Reshaping a minibinder for a Ruminococcus CarD-like protein

The starting design is a 74-residue minibinder that lays a strand and a helix against its target, a CarD-like/TRCF RNAP-interacting domain-containing protein from Ruminococcus. The structures and binding effects described here may be plausible, but all are computed and none is measured.

Target sequence: MKYNIGEHVVYCSGEICLVDSIVKRSFDGINEIEYYKLIPISTNKSSYYIPCKNCKAKVRNLLTKEEIYELIDEMPNMSVQWCEDKNKRKILFHSVLRSDDYHKLIEMMHSIYVQRESQREKGKKLLAADERAMNDAERMIHQEFAFVLGISENKVEEFIEERLCK

Starting design: MKEKLRVEIESDEKGRIEAVIIVSNQDADKLEPVFEKVLRLWSSRSLEEKEEKKRRLREPGEAGSVEELLAILR

The two are predicted to dock like this:
């Protein structure tokens, strides 16, 4: 049993859920299977039922505060490359957004930021797909950091900036 | 007030359920009978039948009623 009732987890879409209960049901009338019943914190109109035994493909733990602090502290030292092929880059960004790897996610965000500034100096804009990838990454970070740190989502950037100035 | 219900099933290549997502305009605690029905209807279907049921349940839009959704699950 990986998660306890009352714990919060992240569903694979990036959605934070409450472990509401464990439901025991028989699929074949013989074998009883246990399912986590998950309820997204954003709504009480959805339920996710995940087999407890193979749940790692669908859910993960929240980051700890310490893990968030470490991620923030490493941000200035992260270096990234820009993939010039827009089709390969789209595939790469999609992979990063699904990876649950926040180091890669932040590196991606940094690469998009640098490219945005470079294009702005030339009077140009990022492709819409690149802006969407940035927005999706920002949403993921703001939701989880805010929840774990106990602050509002619109304060996450301020928190990061304040910590980096220490 | 019209009931609205959508069910998504994620399964592996052997048809074993990996997730059941139920979205409704009703409270989540009232959806366990839907989950139980999904399990019963899933239990004896071929892989082809399971993929067709999963596809029909995932199609967008309002189901119209619980009765319509349960008919699809039959």
């Amino acid at each position: 049993m990986k998660y306890n009732i009352g714990e919060h987890v992240v569903y694979c879409s990036g959605e934070i859920c409450l472990v509401d209960s464990i439901v025991k049901r028989s699929f074949d009338g013989i074998n009883e299977i246990e399912y986590y019943k998950l309820i997204p914190i954003s709504t009480n109109k959805s339920s996710y039922y995940i087999p407890c035994k193979n749940c790692k493909a669908k859910v993960r733990n929240l980051l700890t505060k310490e893990e968030i602090y470490e991620l923030i502290d490493e941000m200035p030292n992260m270096s990234v490359q820009w993939c010039e092929d827009k089709n390969k880059r789209k595939i790469l960004f999609h992979s990063v957004l699904r990876s649950d790897d926040y180091h890669k996610l932040i590196e991606m965000m940094h690469s998009i930021y640098v490219q945005r500034e470079s294009q702005r100096e030339k009077g140009k804009k990022l492709l819409a797909a690149d802006e969407r990838a940035m927005n999706d990454a920002e949403r993921m970070i703001h939701q989880e950091f805010a929840f774990v740190l106990g602050i509002s989502e619109n304060k996450v950037e301020e928190f990061i900036e304040e910590r980096l100035c220490k | 007030m019209k009931e609205k219900l959508r069910v998504e099933i994620e399964s592996d290549e052997k048809g074993r359920i990996e997730a059941v997502i139920i979205v409704s305009n009703q409270d989540a605690d009232k959806l366990e009978p839907v989950f139980e029905k999904v399990l019963r209807l899933w239990s004896s279907r071929s892989l082809e039948e399971k993929e067709e049921k999963k596809r029909r349940l995932r199609e967008p839009g309002e189901a119209g009623s619980v009765e319509e959704l349960l008919a699809i699950l039959r």

The binder's second strand pairs with the target backbone, its Val20, Ile22 and Ser24 hydrogen bonding to target Tyr49, Ser47 and Lys45. Its first helix covers target Val23, Arg25, Phe27 and Tyr35. Salt bridges join binder Glu10 and Glu18 to target Lys58, binder Asp27 to target Lys45, and binder Glu36 to target Arg25. Each variant makes replacements in the best binder so far, called the template.

Q: What do Ala19→Ile and Ile22→Phe do in the second strand?

A: Predicted binding is greatly reduced. In the template, binder Ala19 grazes the target around Tyr49, and binder Ile22 rests against that ring. The variant cannot be placed reliably. Extra bulk may disrupt the strand pairing, though either replacement could be responsible.

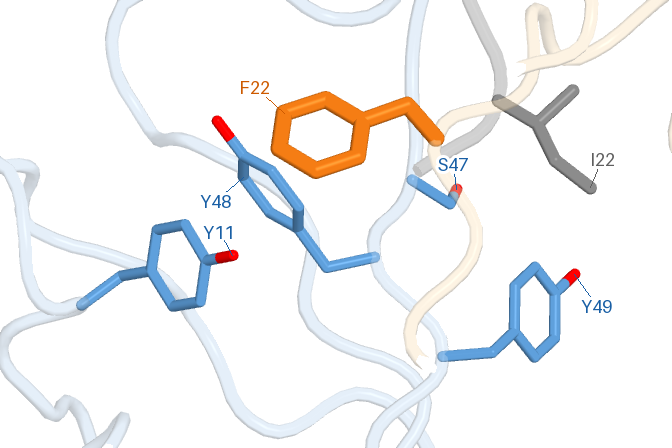
Ile22→Phe, with the old side chain gray, the new one orange, and target Tyr11, Ser47, Tyr48 and Tyr49 blue. Here and below, any dashes link polar atoms that lie close in one sampled model; the text counts only contacts that most of the models share.

Q: How does Ala28→Ser fare at the start of the first helix?

A: Predicted binding is essentially unchanged. Alanine sits against target Ile39 and makes backbone hydrogen bonds to target Lys37 and Asn44. The more polar serine only skims them, at no apparent cost.

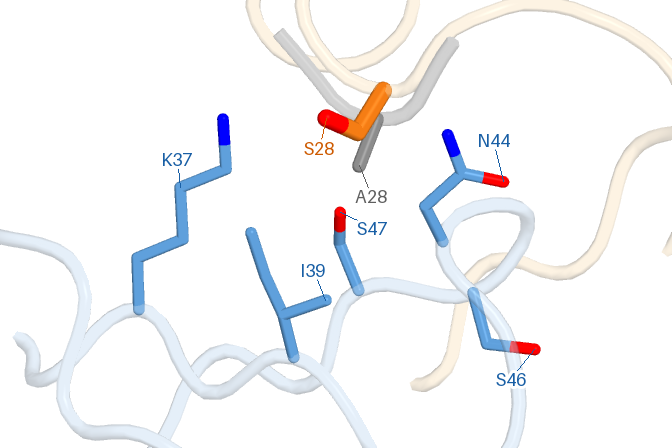
Ala28→Ser near target Lys37, Ile39 and Asn44.

Q: What about Glu32→Thr, one turn along?

A: Predicted affinity falls. Glutamate lies against target Val23, whereas threonine meets target Phe27 in a shifted pose. Binder Asp27 loses its salt bridge and binder Phe35 leaves target Tyr35, so the acidic side chain may help seat the helix.

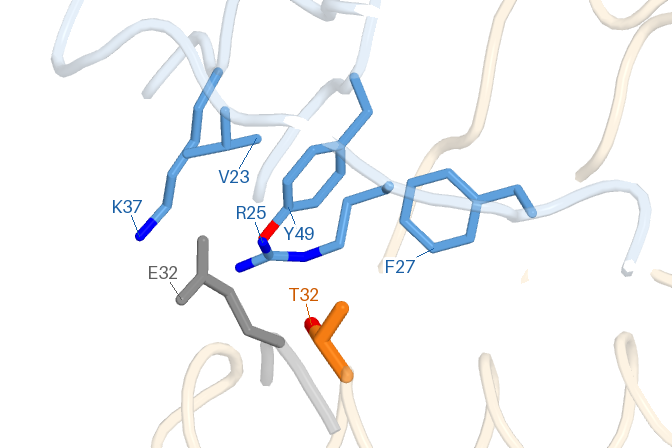
Glu32→Thr with target Val23, Arg25 and Phe27.

Q: Does Trp42→Met, late in that helix, matter?

A: The variant scores below the template. Neither side chain keeps a hold on the target, yet the binder shifts much as it does with Glu32→Thr. The tryptophan may support the binder's own shape.

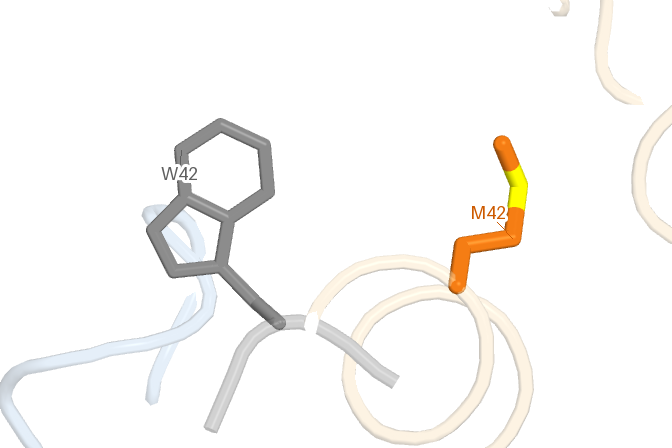
Trp42→Met, with the old binder overlaid on the new pose.

Q: What follows from Glu18→Thr in the second strand and Ile72→Leu in the third helix?

A: Predicted binding is improved, and this becomes the template. Threonine gives up glutamate's salt bridge to target Lys58 and only brushes that area, while binder position 72 still has no lasting target contact. Elsewhere, binder Leu39 gains contact with target Phe27. Threonine's preference for strands might help, but the two effects cannot be separated.

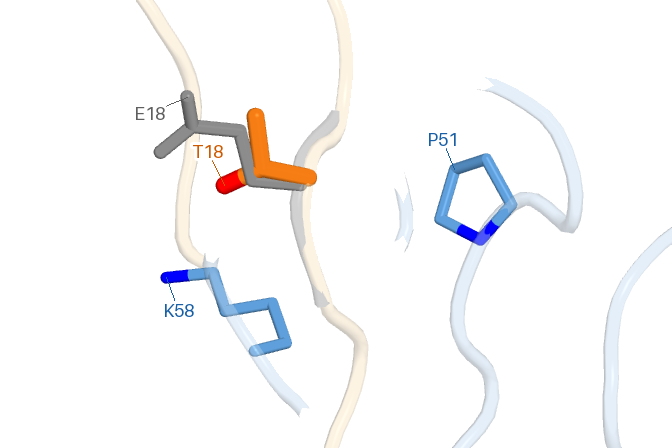
Glu18→Thr beside target Pro51 and Lys58.

Q: How does Ala28→Ser behave on this template?

A: It scores about level, so alanine stays. This time serine preserves the backbone hydrogen bonds and the contact with target Ile39, although binder Leu39 slips off target Phe27. Either small residue seems to fit.

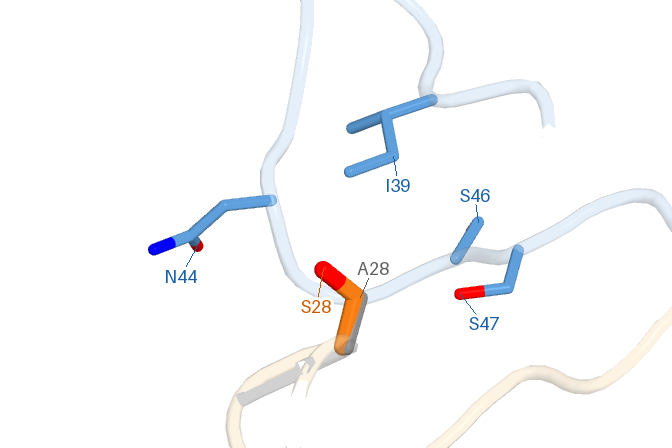
Ala28→Ser with target Ile39, Asn44, Ser46 and Ser47.

Q: What does Thr18→Phe do to the second strand?

A: Predicted affinity is much lower. The ring presses against target Lys58, which threonine only grazes, and binder Ala19 loses its contact with that lysine. A large aromatic group may crowd this end of the strand.

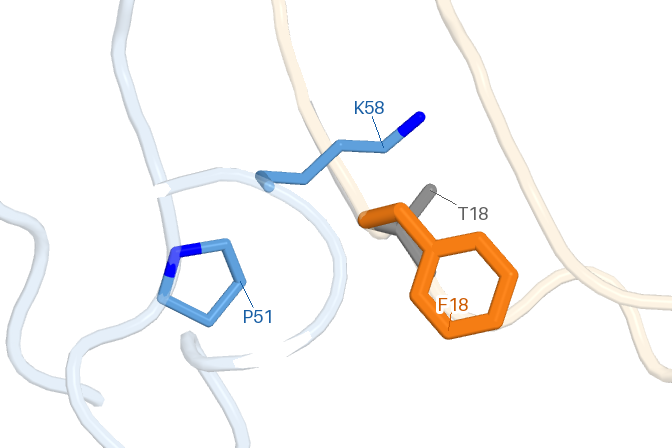
Thr18→Phe beside target Pro51 and Lys58.

Q: What happens with Glu36→Ala, midway along the first helix?

A: Predicted affinity falls sharply. Glutamate lies along target Arg25 and pairs with its positive charge. Alanine has neither the reach nor the charge, and no dependable bound arrangement emerges, suggesting that this pairing anchors the helix.

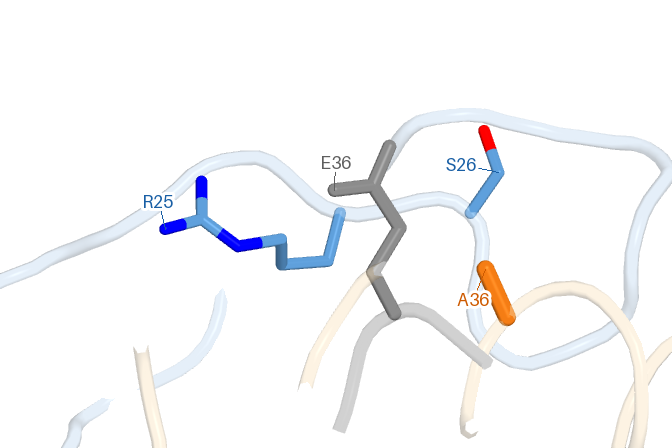
Glu36→Ala near target Arg25 and Ser26.

Q: And Leu39→Ala, a turn later?

A: This is expected to be a weaker binder. Leucine spans target Arg25, Phe27 and Tyr35, while alanine reaches only Phe27. New contacts from binder Ile17 and Phe35 apparently fail to make up for the lost hydrophobic cover.

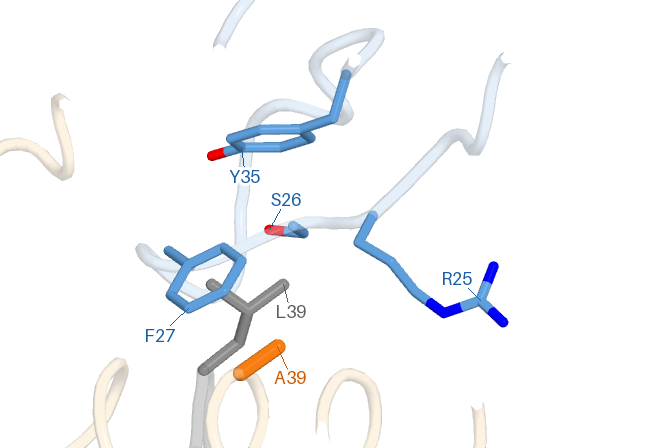
Leu39→Ala with target Arg25, Phe27 and Tyr35.

Q: What comes of Leu31→His, early in the first helix?

A: Predicted affinity rises, and histidine joins the template. Leucine makes only glancing contact with target Tyr49. Histidine settles against target Ser46 and hydrogen bonds to target Ser47, so its polar ring probably suits these serines better.

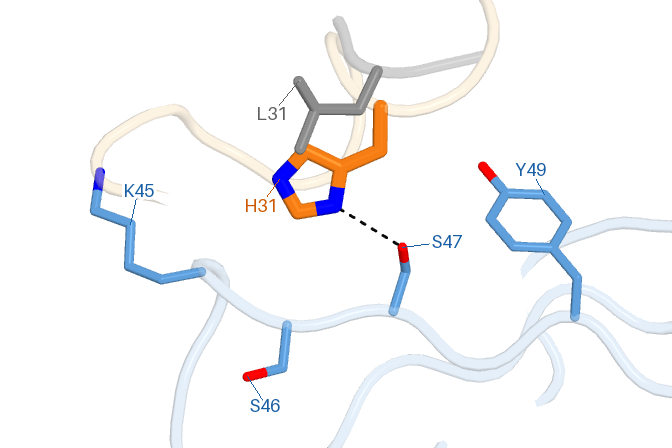
Leu31→His beside target Ser46, Ser47 and Tyr49.

Q: How does Asp27→Thr fare in the loop before that helix?

A: It scores far below the template. Aspartate hydrogen bonds to target Asn44 and forms a salt bridge with target Lys45. With neutral threonine the binder's placement becomes uncertain, perhaps because the charge pins this loop down.

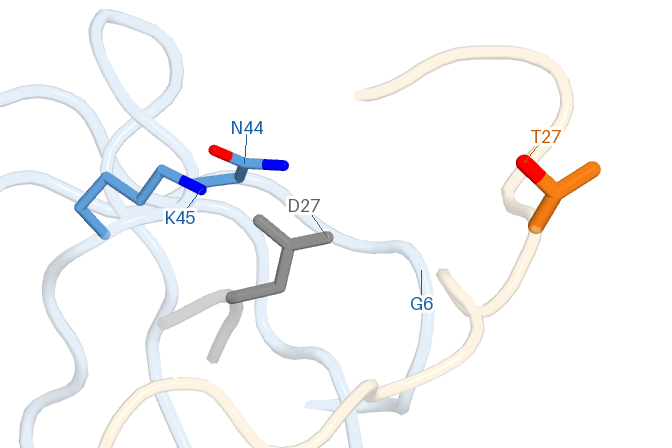
Asp27→Thr, overlaid on the earlier pose, near target Asn44 and Lys45.

Q: What if Val23→Asp in the second strand accompanies Glu32→Met in the first helix?

A: Predicted binding is strongly reduced. Aspartate turns valine's faint contact with target Ser46 into a hydrogen bond, and methionine meets target Tyr49 instead of target Val23. However, binder Asp27 loses both its partners and binder Ala28 loses its bond to target Lys37. These losses may outweigh the gains, though neither replacement can be singled out.

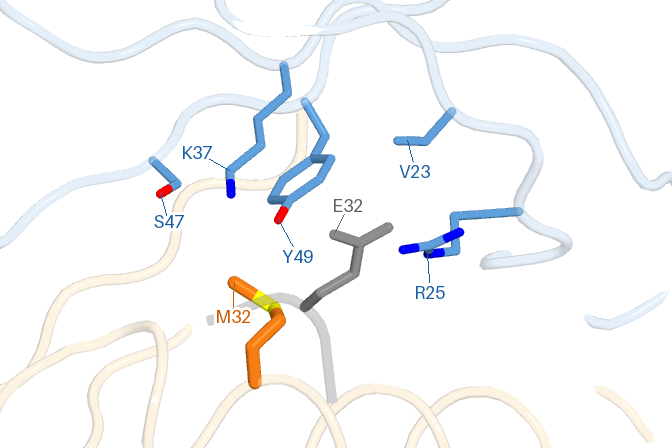
Glu32→Met with target Val23, Lys37 and Tyr49.

Q: What about the helix neighbors His31→Met and Glu32→Asp?

A: Predicted binding is about unchanged, and the template stays. Methionine gives up histidine's hydrogen bond to target Ser47. Aspartate leaves target Val23 for a salt bridge with target Lys37 and hydrogen bonding with target Tyr49. A loss and a gain may be cancelling.

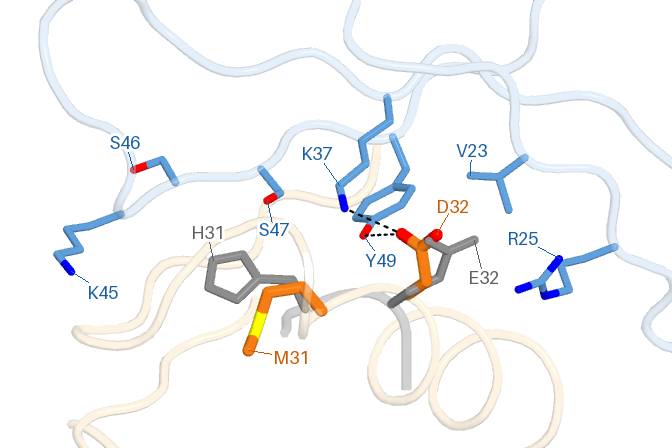
His31→Met and Glu32→Asp near target Lys37, Ser47 and Tyr49.

Q: How do Gln26→Leu in the loop and Phe35→Trp in the first helix compare?

A: Predicted affinity holds roughly steady, and neither is kept. Binder position 26 stays at the fringe of target Asn44 and Lys45. Tryptophan meets target Phe27 in place of target Val23, Tyr35 and Tyr49, and binder Leu39 leaves target Arg25 and Tyr35. New packing by binder Val20 may compensate.

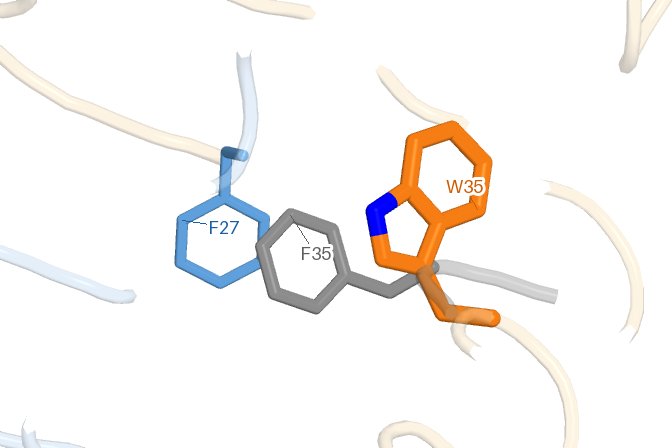
Phe35→Trp near target Phe27, with the old binder overlaid on the new pose.

Q: What does Arg45→Leu do in the loop after the first helix?

A: The variant is expected to be a stronger binder and becomes the template. Neither residue makes a lasting contact with the target, so the contacts do not explain the gain.

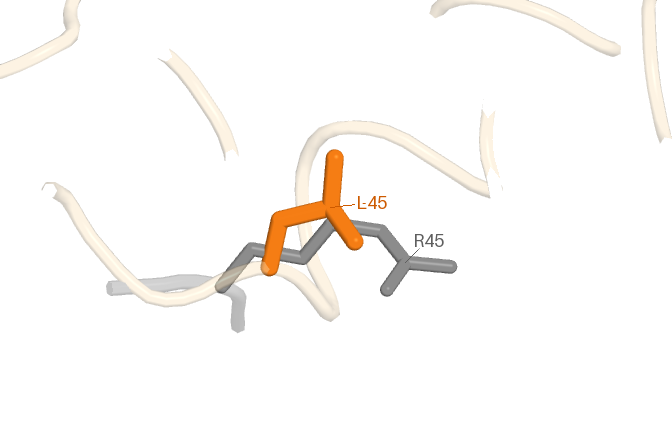
Arg45→Leu in the binder.

Q: What follows from Val23→Pro in the second strand and Gln26→Ile in the adjoining loop?

A: Predicted affinity is far lower. Proline, like valine, only skims target Lys45 and Ser46, and isoleucine loses glutamine's faint contacts. Binder Ser24 gains hydrogen bonds, but binder Asp27 lets go of target Asn44 and Lys45. Proline's rigid backbone may redirect the loop, although isoleucine could contribute.

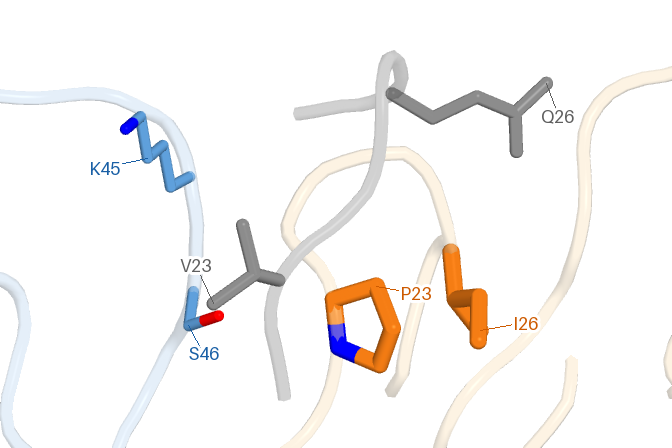
Val23→Pro and Gln26→Ile beside target Lys45 and Ser46.

Q: And Val23→Glu on its own?

A: It scores about the same as the template, which keeps valine. Both residues merely brush target Lys45 and Ser46, and the added charge forms no salt bridge.

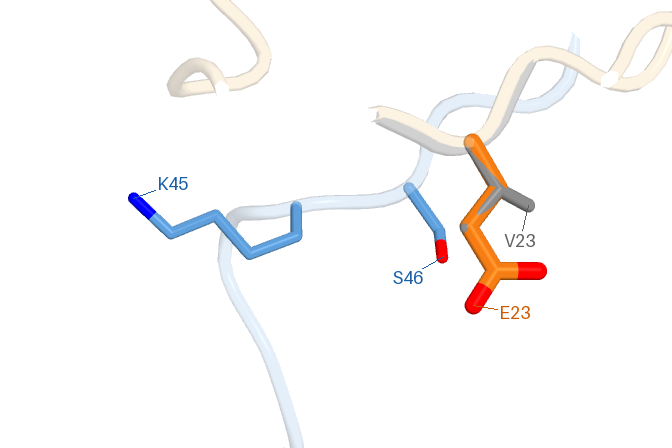
Val23→Glu beside target Lys45 and Ser46.

The best design carries Glu18→Thr, Leu31→His, Arg45→Leu and Ile72→Leu. Its predicted binding is greatly improved over the start, and its interface is modelled with confidence.

Final design: MKEKLRVEIESDEKGRITAVIIVSNQDADKHEPVFEKVLRLWSSLSLEEKEEKKRRLREPGEAGSVEELLALLR

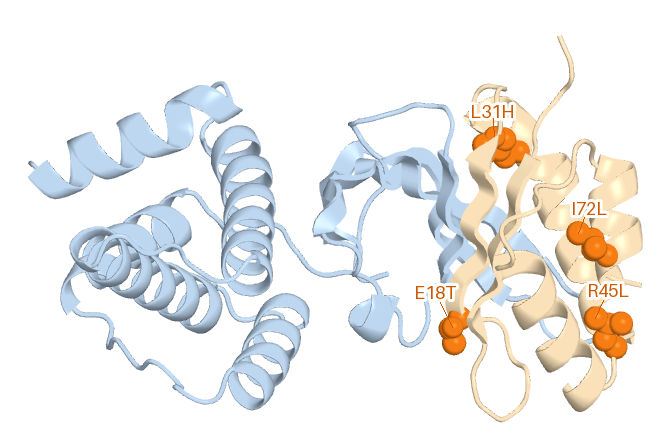
The final complex, with the target pale blue, the binder pale orange and the replaced side chains as orange spheres.

For this target, the predictions favor a strand that pairs through binder positions 20, 22 and 24, backed by a helix with hydrophobic Phe35 and Leu39 over target Tyr35. They favor acids at binder positions 27 and 36, facing target Lys45 and Arg25, and probably at 32, whose glutamate also pairs with target Arg25 in the final model. Binder position 31 suits a histidine that can hydrogen bond to target Ser47, while 28 accepts alanine or serine. The predictions disfavor removing those acids, shrinking binder Leu39, exchanging binder Trp42 for methionine, or adding bulk to the pairing strand, most clearly at position 18.